The starting design is an 89-residue helical minibinder that rests mainly its fourth and fifth helices against nitrogen regulatory protein P-II from Parvibaculaceae.

Target sequence: MAIETTTCKRIELAIAKAHLRVFARVFETVGVTGWTALKTVGGAGTSGVWQEDQLTGAEDHIVVIAITDDKGADEVLAKISKLFERYPGIVSVSEAQVLRPERFAGKP

Starting binder sequence: SKLSEEELEELKEILEELSKLKDAKSARRFLRRKARTAKYRSVRRILRKAARYVKDSEWKAQVAAVVVNELYDFLPNEVLDELEDIVFQ

The predicted pose of the binder on its target:
């Protein structure tokens, strides 16, 4: 008997740590109830190189991961697209096989 | 803690003035000055934090994010959106 999974969308959002609350409101508005913010140790982008050891944390970046269905992902992406007019960041979406998908769907 | 109506109005007035500034250096100097002179302690705290985070050409985003972070738990999204609109105008 095979282990049962469901195909979902995995949203990966790379942003400044200070911007978390701005973007988290998108998940709340769409009804995506589960997301996790991951610390990063450093990275590079078009704005230059940064590292975790900053005294203020102002240059710290995080990756936010959320799992949702197709509709939730489309709605999140539309709202994030508008936020990118004001706040820098990168978002990608991939497919994932999810065990216990009812915990991550964009439904309350 | 929650903001009173008067505290929110002071913050809006200060952000309105901030939105007219030209660059990060001017914004940080303004924020530090207002952090010393604003009437309400809650407002001064937010401005002090914003002054610490303002670094570069993205200074409006930096200020707006601090404001949202500090007030996320106390204000409805509608009011947070209004504050952001003031900063980015």
């Amino acid at each position: 008997m095979a282990i049962e999974t469901t195909t979902c969308k995995r949203i990966e959002l790379a942003i400044a740590k200070a911007h978390l609350r701005v973007f988290a409101r998108v998940f709340e508005t769409v009804g995506v109830t589960g997301w996790t913010a991951l610390k990063t140790v450093g990275g590079a982008g078009t704005s230059g190189v940064w590292q975790e050891d900053q005294l203020t944390g102002a240059e710290d970046h995080i990756v936010v991961i959320a799992i949702t269905d197709d509709k939730g992902a489309d709605e999140v992406l539309a709202k994030i697209s508008k936020l990118f007019e004001r706040y820098p960041g990168i978002v990608s979406v991939s497919e994932a096989q999810v065990l216990r998908p009812e915990r991550f769907a964009g439904k309350p | 803690s929650k903001l009173s109506e008067e505290e929110l109005e002071e913050l809006k007035e200060i952000l309105e003035e901030l939105s007219k500034l030209k660059d990060a250096k001017s914004a940080r100097r303004f924020l530090r000055r207002k952090a010393r002179t604003a009437k309400y302690r809650s407002v001064r705290r937010i401005l002090r934090k914003a002054a610490r985070y303002v670094k570069d050409s993205e200074w409006k985003a930096q200020v707006a994010a601090v404001v949202v972070n500090e007030l996320y738990d106390f204000l409805p999204n509608e009011v947070l959106d209004e504050l952001e609109d003031i900063v980015f105008q």

On the binder's fourth helix, A61 and A64 lie against target Y87, V68 covers target R21 and V22, and N69 hydrogen-bonds to the backbone of target A18. On the fifth, D81 and E84 pair with target R25, D85 pairs with target R86, and F88 leans on target R86 and Y87. All structures here are predicted, and every verdict on binding is computed from them, not measured. Each step applies several edits to the best binder so far, called the template.

What does Y53D/V68R/N69I/E84Q do, given that Y53 has no steady partner, V68 and N69 meet target A18, R21 and V22, and E84 pairs with target R25? It is predicted to be very damaging, and the binder cannot be placed reliably. An arginine at 68 may be repelled by the target's nearby arginines, though no edit is tested alone.

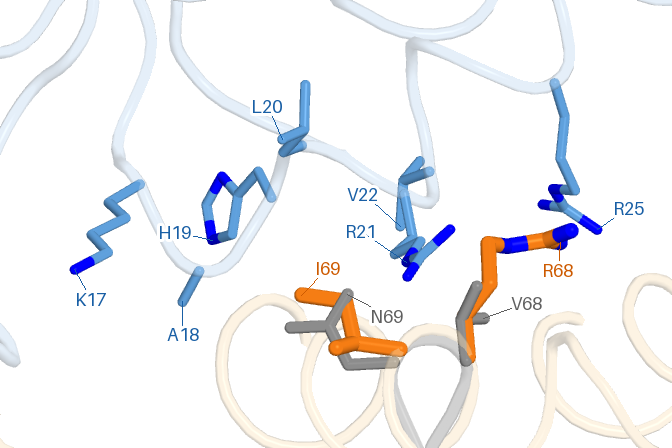
N69I and V68R on the template's pose near target A18, R21 and V22, with old side chains gray, new ones orange and target residues blue. In every panel, a dashed line is a polar contact in that particular model; the description keeps to bonds found in a majority of the models.

How does Y53M/K55R/S57K/E58F fare, when Y53 and S57 make no lasting contact, K55 grazes target A58, and binder E58 rests on target P88? It comes out ahead in the prediction and becomes the template. R55 forms a salt bridge with target E59, F58 lies on target P88, M53 brushes target A18, and K57 stays free. Aromatic rings stack well on proline, so that pairing and the new salt bridge are both plausible contributors.

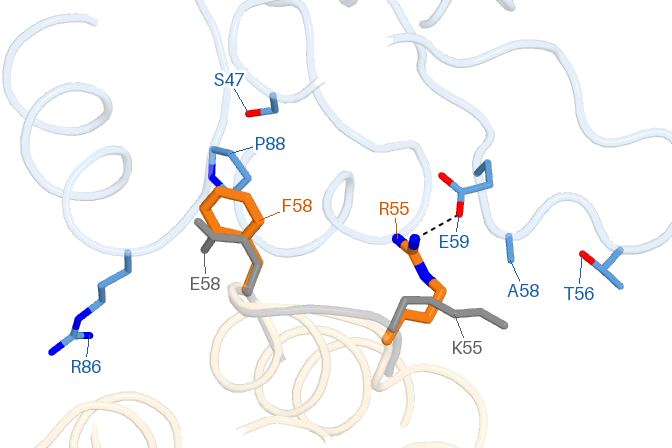
E58F and K55R with target A58, E59 and P88.

N69 bonds to target A18, N77 and L80 hold target R25, and F88 covers target R86 and Y87, so what follows from N69H/N77T/L80M/F88L? Binding is predicted to weaken sharply, and no dependable arrangement emerges. The edits roughly preserve polarity, which suggests that shape and hydrogen-bond geometry matter at one or more of these positions.

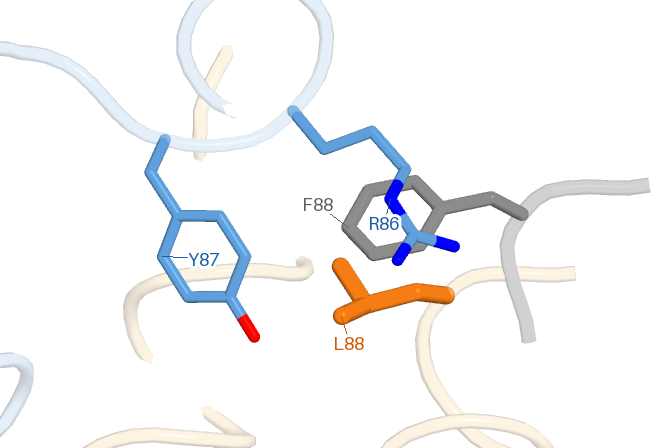
F88L beside target R86 and Y87.

What about R55K/F58N/A61S/V68E, where R55 pairs with target E59, F58 meets target P88, A61 meets target Y87, and V68 covers target R21 and V22? The set is predicted to be tolerated, with no clear change, so the template stays. E68 keeps valine's contacts and adds a salt bridge to target R25, while S61 bonds to the backbone of target R86. These gains may offset a looser hold on target P88 and lost bonds to target E59, A18 and E28.

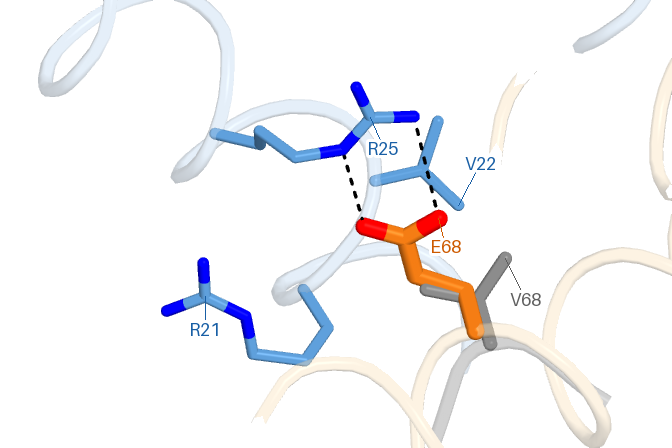
V68E with target R21, V22 and R25.

A61, A64 and F88 surround target Y87, and N69 bonds to target A18, so where does A61L/A64W/N69E/F88S lead? It comes out far behind in the prediction, without a trustworthy pose. Leucine and tryptophan probably crowd a place where alanines allow a close approach, while serine removes an aromatic surface.

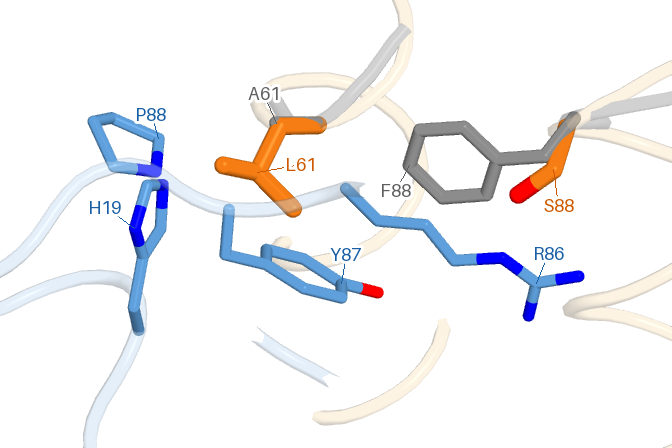
A61L and F88S on the template's pose near target R86, Y87 and P88.

What happens with F58Y/A65S/L75S/E84M, when F58 touches target P88, A65 touches target H19, L75 has no steady target contact, and E84 bonds to target R25 and Y87? The step is predicted to weaken binding greatly. The binder sits differently, with Y58 across target R86, Y87 and P88, M84 on target Y87, and S65 only skimming target H19. Perhaps L75 supports the binder's own fold, or the tyrosine favors another placement; the contacts do not settle it.

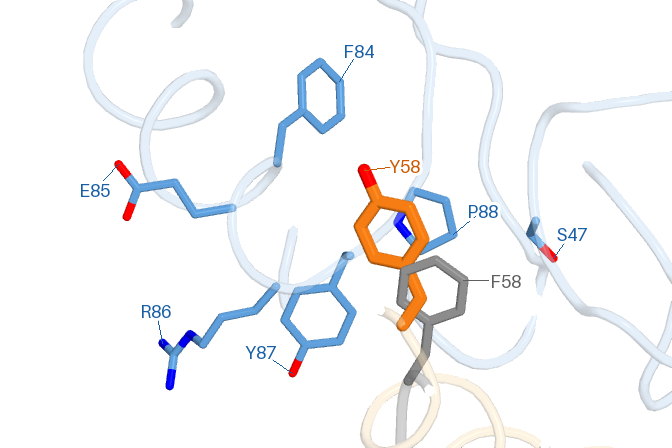
F58Y beside target R86, Y87 and P88.

How does the template take A61G/V68F/D85E/F88R, where A61, D85 and F88 engage target R86 or Y87 and V68 lies on target R21 and V22? The predicted damage is severe, and the binder finds no clear seat. Phenylalanine may be too bulky at 68, and R88 would bring a positive charge toward target R86.

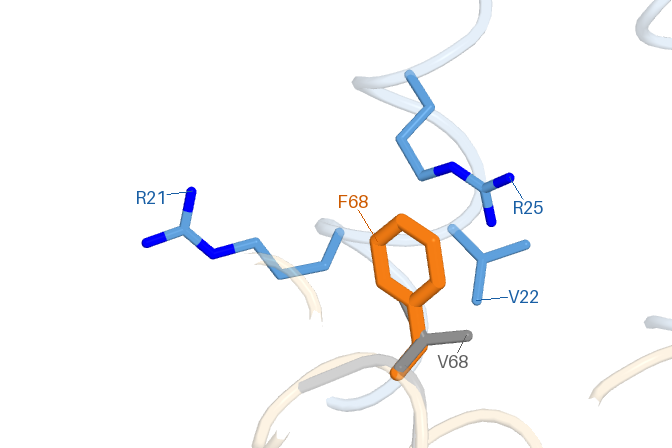
V68F on the template's pose with target R21, V22 and R25.

F58 rests on target P88, Y72 reaches target R21, R25 and E28, D81 pairs with target R25, and F88 covers target R86 and Y87, so what comes of F58Y/Y72E/D81T/F88L? This variant falls far behind in the prediction. The binder shifts, E72 pairs with target K17, T81 loses the salt bridge, and V68 leaves target R21 and V22. The new charge pair apparently cannot repay the loosening of that central patch.

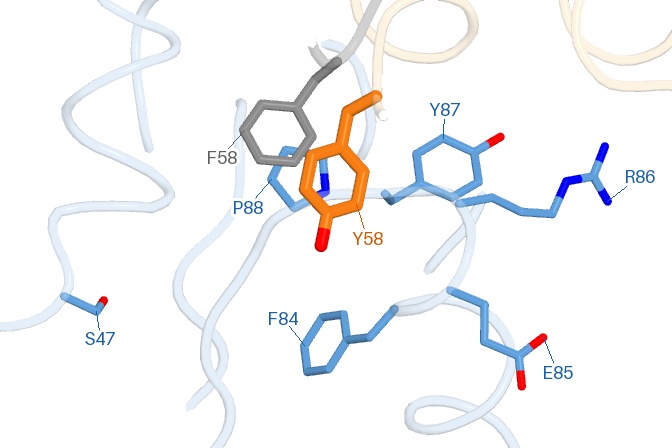
F58Y with target R86, Y87 and P88.

What is the effect of A65K/V68I/N77Y/F88V, with A65 on target H19, V68 on target R21 and V22, N77 bonded to target R25, and F88 on target R86 and Y87? Much weaker binding is predicted, with the placement left uncertain. A long lysine may not fit against target H19, and valine offers far less surface than the ring at 88.

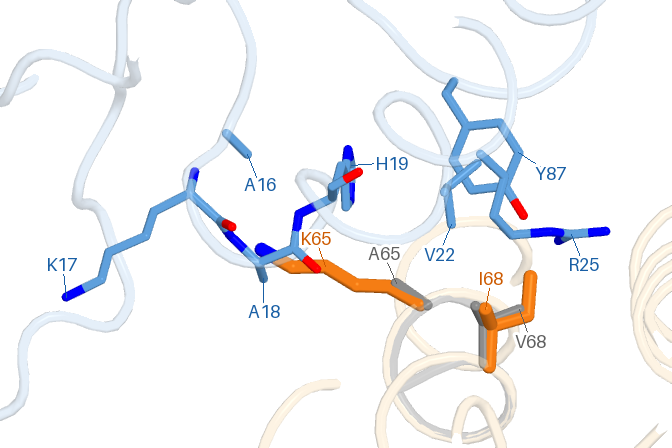
A65K and V68I on the template's pose near target H19 and V22.

And A61I/A64Y/N69E/F88E, which replaces three binder residues around target Y87 and the asparagine bonded to target A18? It is predicted to be highly damaging and yields no credible complex. The same four positions changed in the fifth step, and crowding at 61 and 64 or loss of the F88 ring again offers a likely explanation.

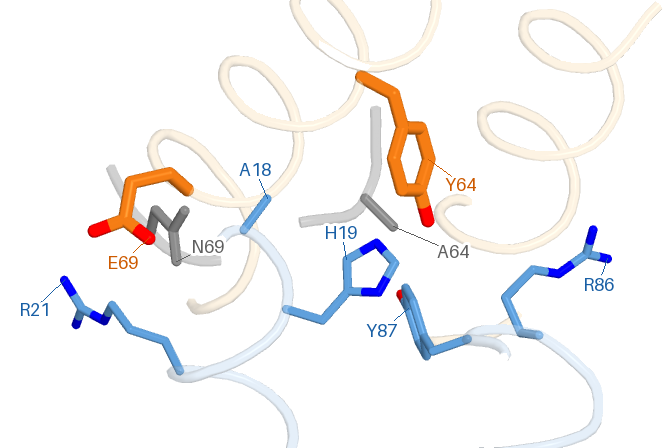
N69E and A64Y with target A18, R21 and Y87.

Where does F58L/A61N/Y72D/L80A land, given F58 on target P88, A61 on target Y87, and both Y72 and L80 against target R25? It lands far behind in the prediction, and its position on the target is unresolved. Three large side chains shrink together, probably stripping away packing surface, while asparagine may be cramped at 61.

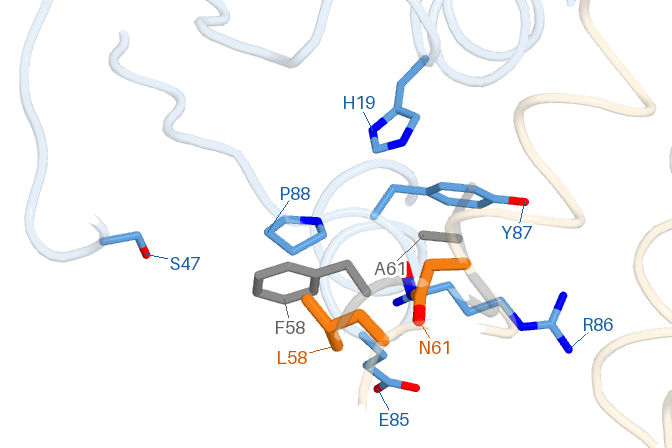
A61N and F58L near target Y87 and P88.

A64 and F88 flank target Y87, while Y72 and N77 contact target R25, so how does A64Y/Y72W/N77E/F88E do? The edits are predicted to weaken binding severely, leaving no reliable contacts to inspect. Glutamates near target arginines look attractive, but charge alone seems unable to make up for altered packing and hydrogen bonds.

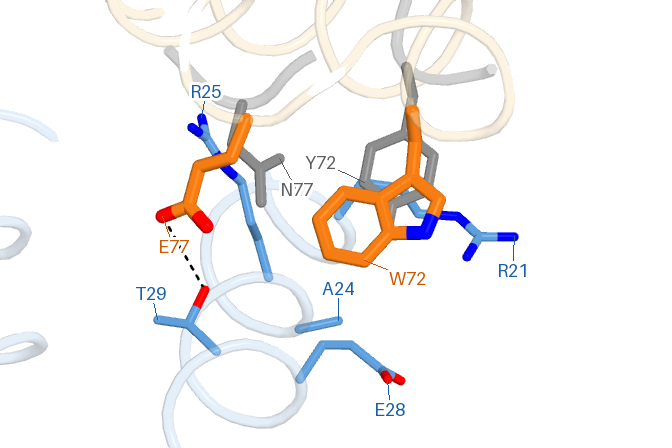
Y72W and N77E with target R21, R25 and E28.

What results from R55L/A64L/D81L/D85T, when A64 touches target Y87 and R55, D81 and D85 form salt bridges with target E59, R25 and R86 respectively? The step is predicted to be damaging, though less so than the previous one. L55 and T85 have no steady partners, L64 hardly reaches target Y87, and L81 lies along target R25. The binder slides, pulling V68 off target R21 and V22, perhaps because the charge pairs or the small alanine help keep it aligned.

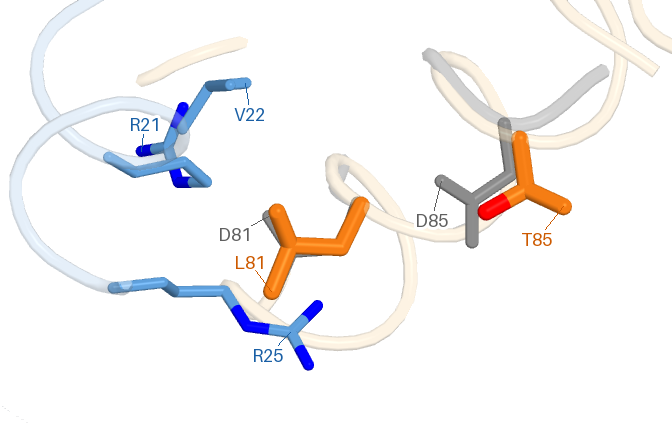
D81L and D85T, with the old binder laid onto the new pose and target R21, V22 and R25 drawn.

How about F58Q/A65S/N77W/F88Y, where the old residues meet target P88, H19, R25 and the R86–Y87 pair, in that order? The prediction puts it far behind, with no settled docking. Tryptophan is unlikely to reproduce asparagine's side-chain bond to target R25, and glutamine gives up the ring against target P88.

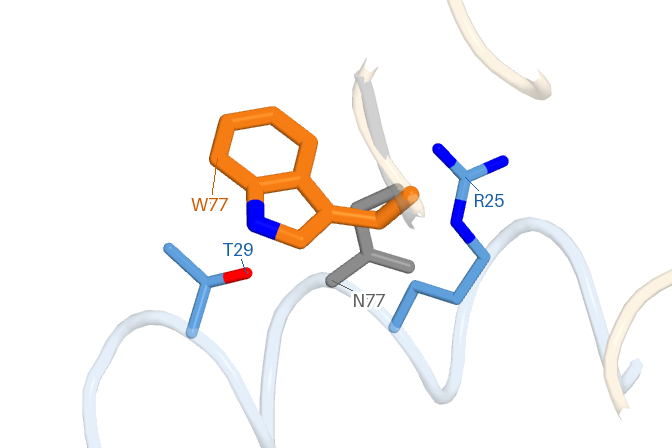
N77W on the template's pose near target R25 and T29.

With F58 on target P88, A61 and A64 on target Y87, and V68 on target R21 and V22, what does F58R/A61L/A64S/V68G bring? Binding is predicted to weaken a great deal, and no convincing pose appears. Glycine at 68 removes a packing side chain, leucine may overfill position 61, and R58 could repel target R86.

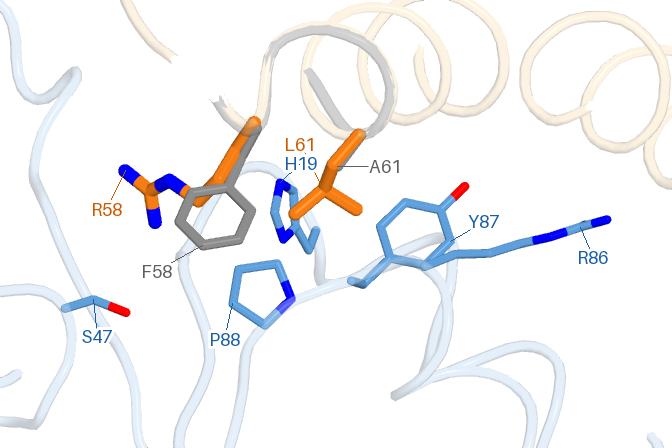
A61L and F58R on the template's pose beside target R86, Y87 and P88.

What follows from A61G/A65S/V66A/E84M, where A61 touches target Y87, A65 touches target H19, V66 has no steady target contact, and E84 bonds to target R25 and Y87? The set is predicted to strengthen binding greatly and becomes the template. G61 makes a backbone hydrogen bond with target Y87, S65 bonds to target H19 and Y87, M84 settles on target V22, and A66 stays out of contact. F58 spreads onto target R86 and Y87, although A64 and D85 lose their contacts there.

A65S and E84M also appear in the damaging sixth step, so their value seems to depend on their company. The smaller residues at 61 and 66 may let the helix seat more closely, or F58Y and L75S may have masked a benefit earlier.

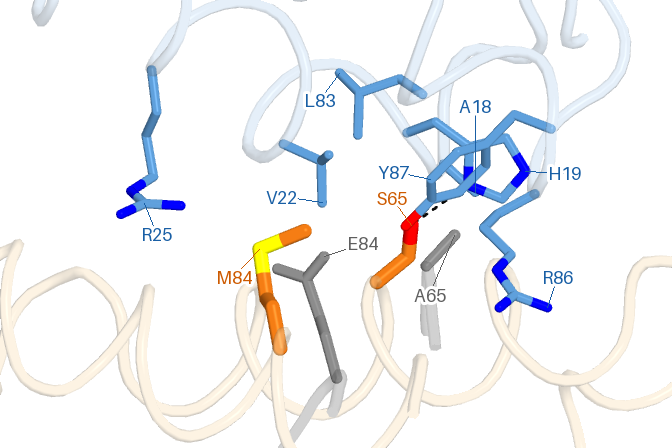
A65S and E84M with target H19, V22 and Y87.

How does this template respond to M53F/F58L/V68A/N77E, with M53 on target A18, F58 across target R86 to P88, V68 on target R21 and V22, and N77 bonded to target R25? The change is predicted to be strongly damaging, and the binder's placement becomes doubtful. Smaller side chains at 58 and 68 probably thin two packing patches at once.

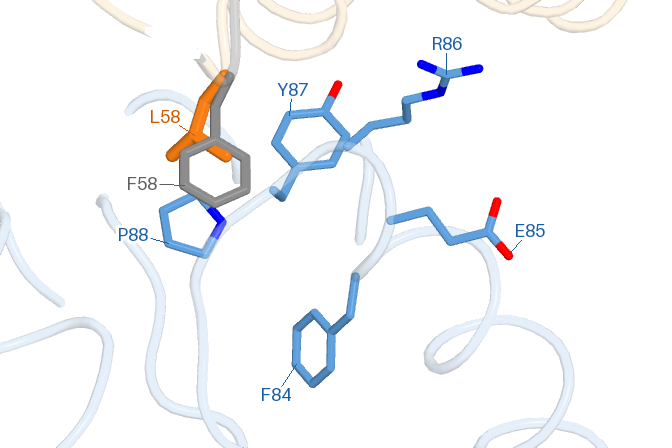
F58L on the template's pose near target R86, Y87 and P88.

The best design overall carries Y53M/K55R/S57K/E58F together with A61G/A65S/V66A/E84M. It comes out far ahead of the start in the prediction, with a confidently modelled interface.

Final binder sequence: SKLSEEELEELKEILEELSKLKDAKSARRFLRRKARTAKYRSVRRILRKAARMVRDKFWKGQVASAVVNELYDFLPNEVLDELMDIVFQ

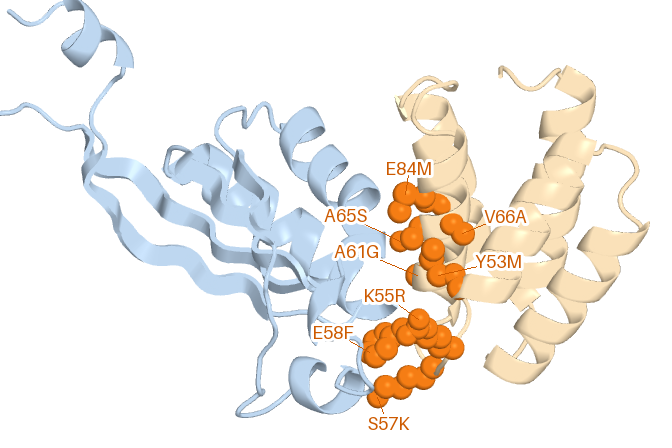
The whole final complex, with the target pale blue, the binder pale orange and side chains that differ from the start as orange spheres.

The predictions favor a binder that brackets target R86, Y87 and P88 with phenylalanines at 58 and 88 and presents small residues between them: glycine at 61, alanine at 64, and serine at 65 to bond with target H19 and Y87. Target V22 is best covered by nonpolar side chains, here binder V68 and M84. Target R25 is held by hydrogen bonds from binder N77, packing from L80 and a salt bridge from D81, while binder N69 and Y72 bond to target A18 and R21 respectively.

The predictions disfavor sets that add bulk at binder positions 61, 64 or 65, put a positive, aromatic or very small residue at 68, or replace N69, Y72, N77, L80, D81 or F88. Because the edits always come in groups, these preferences describe combinations, and the share of any single residue remains an inference.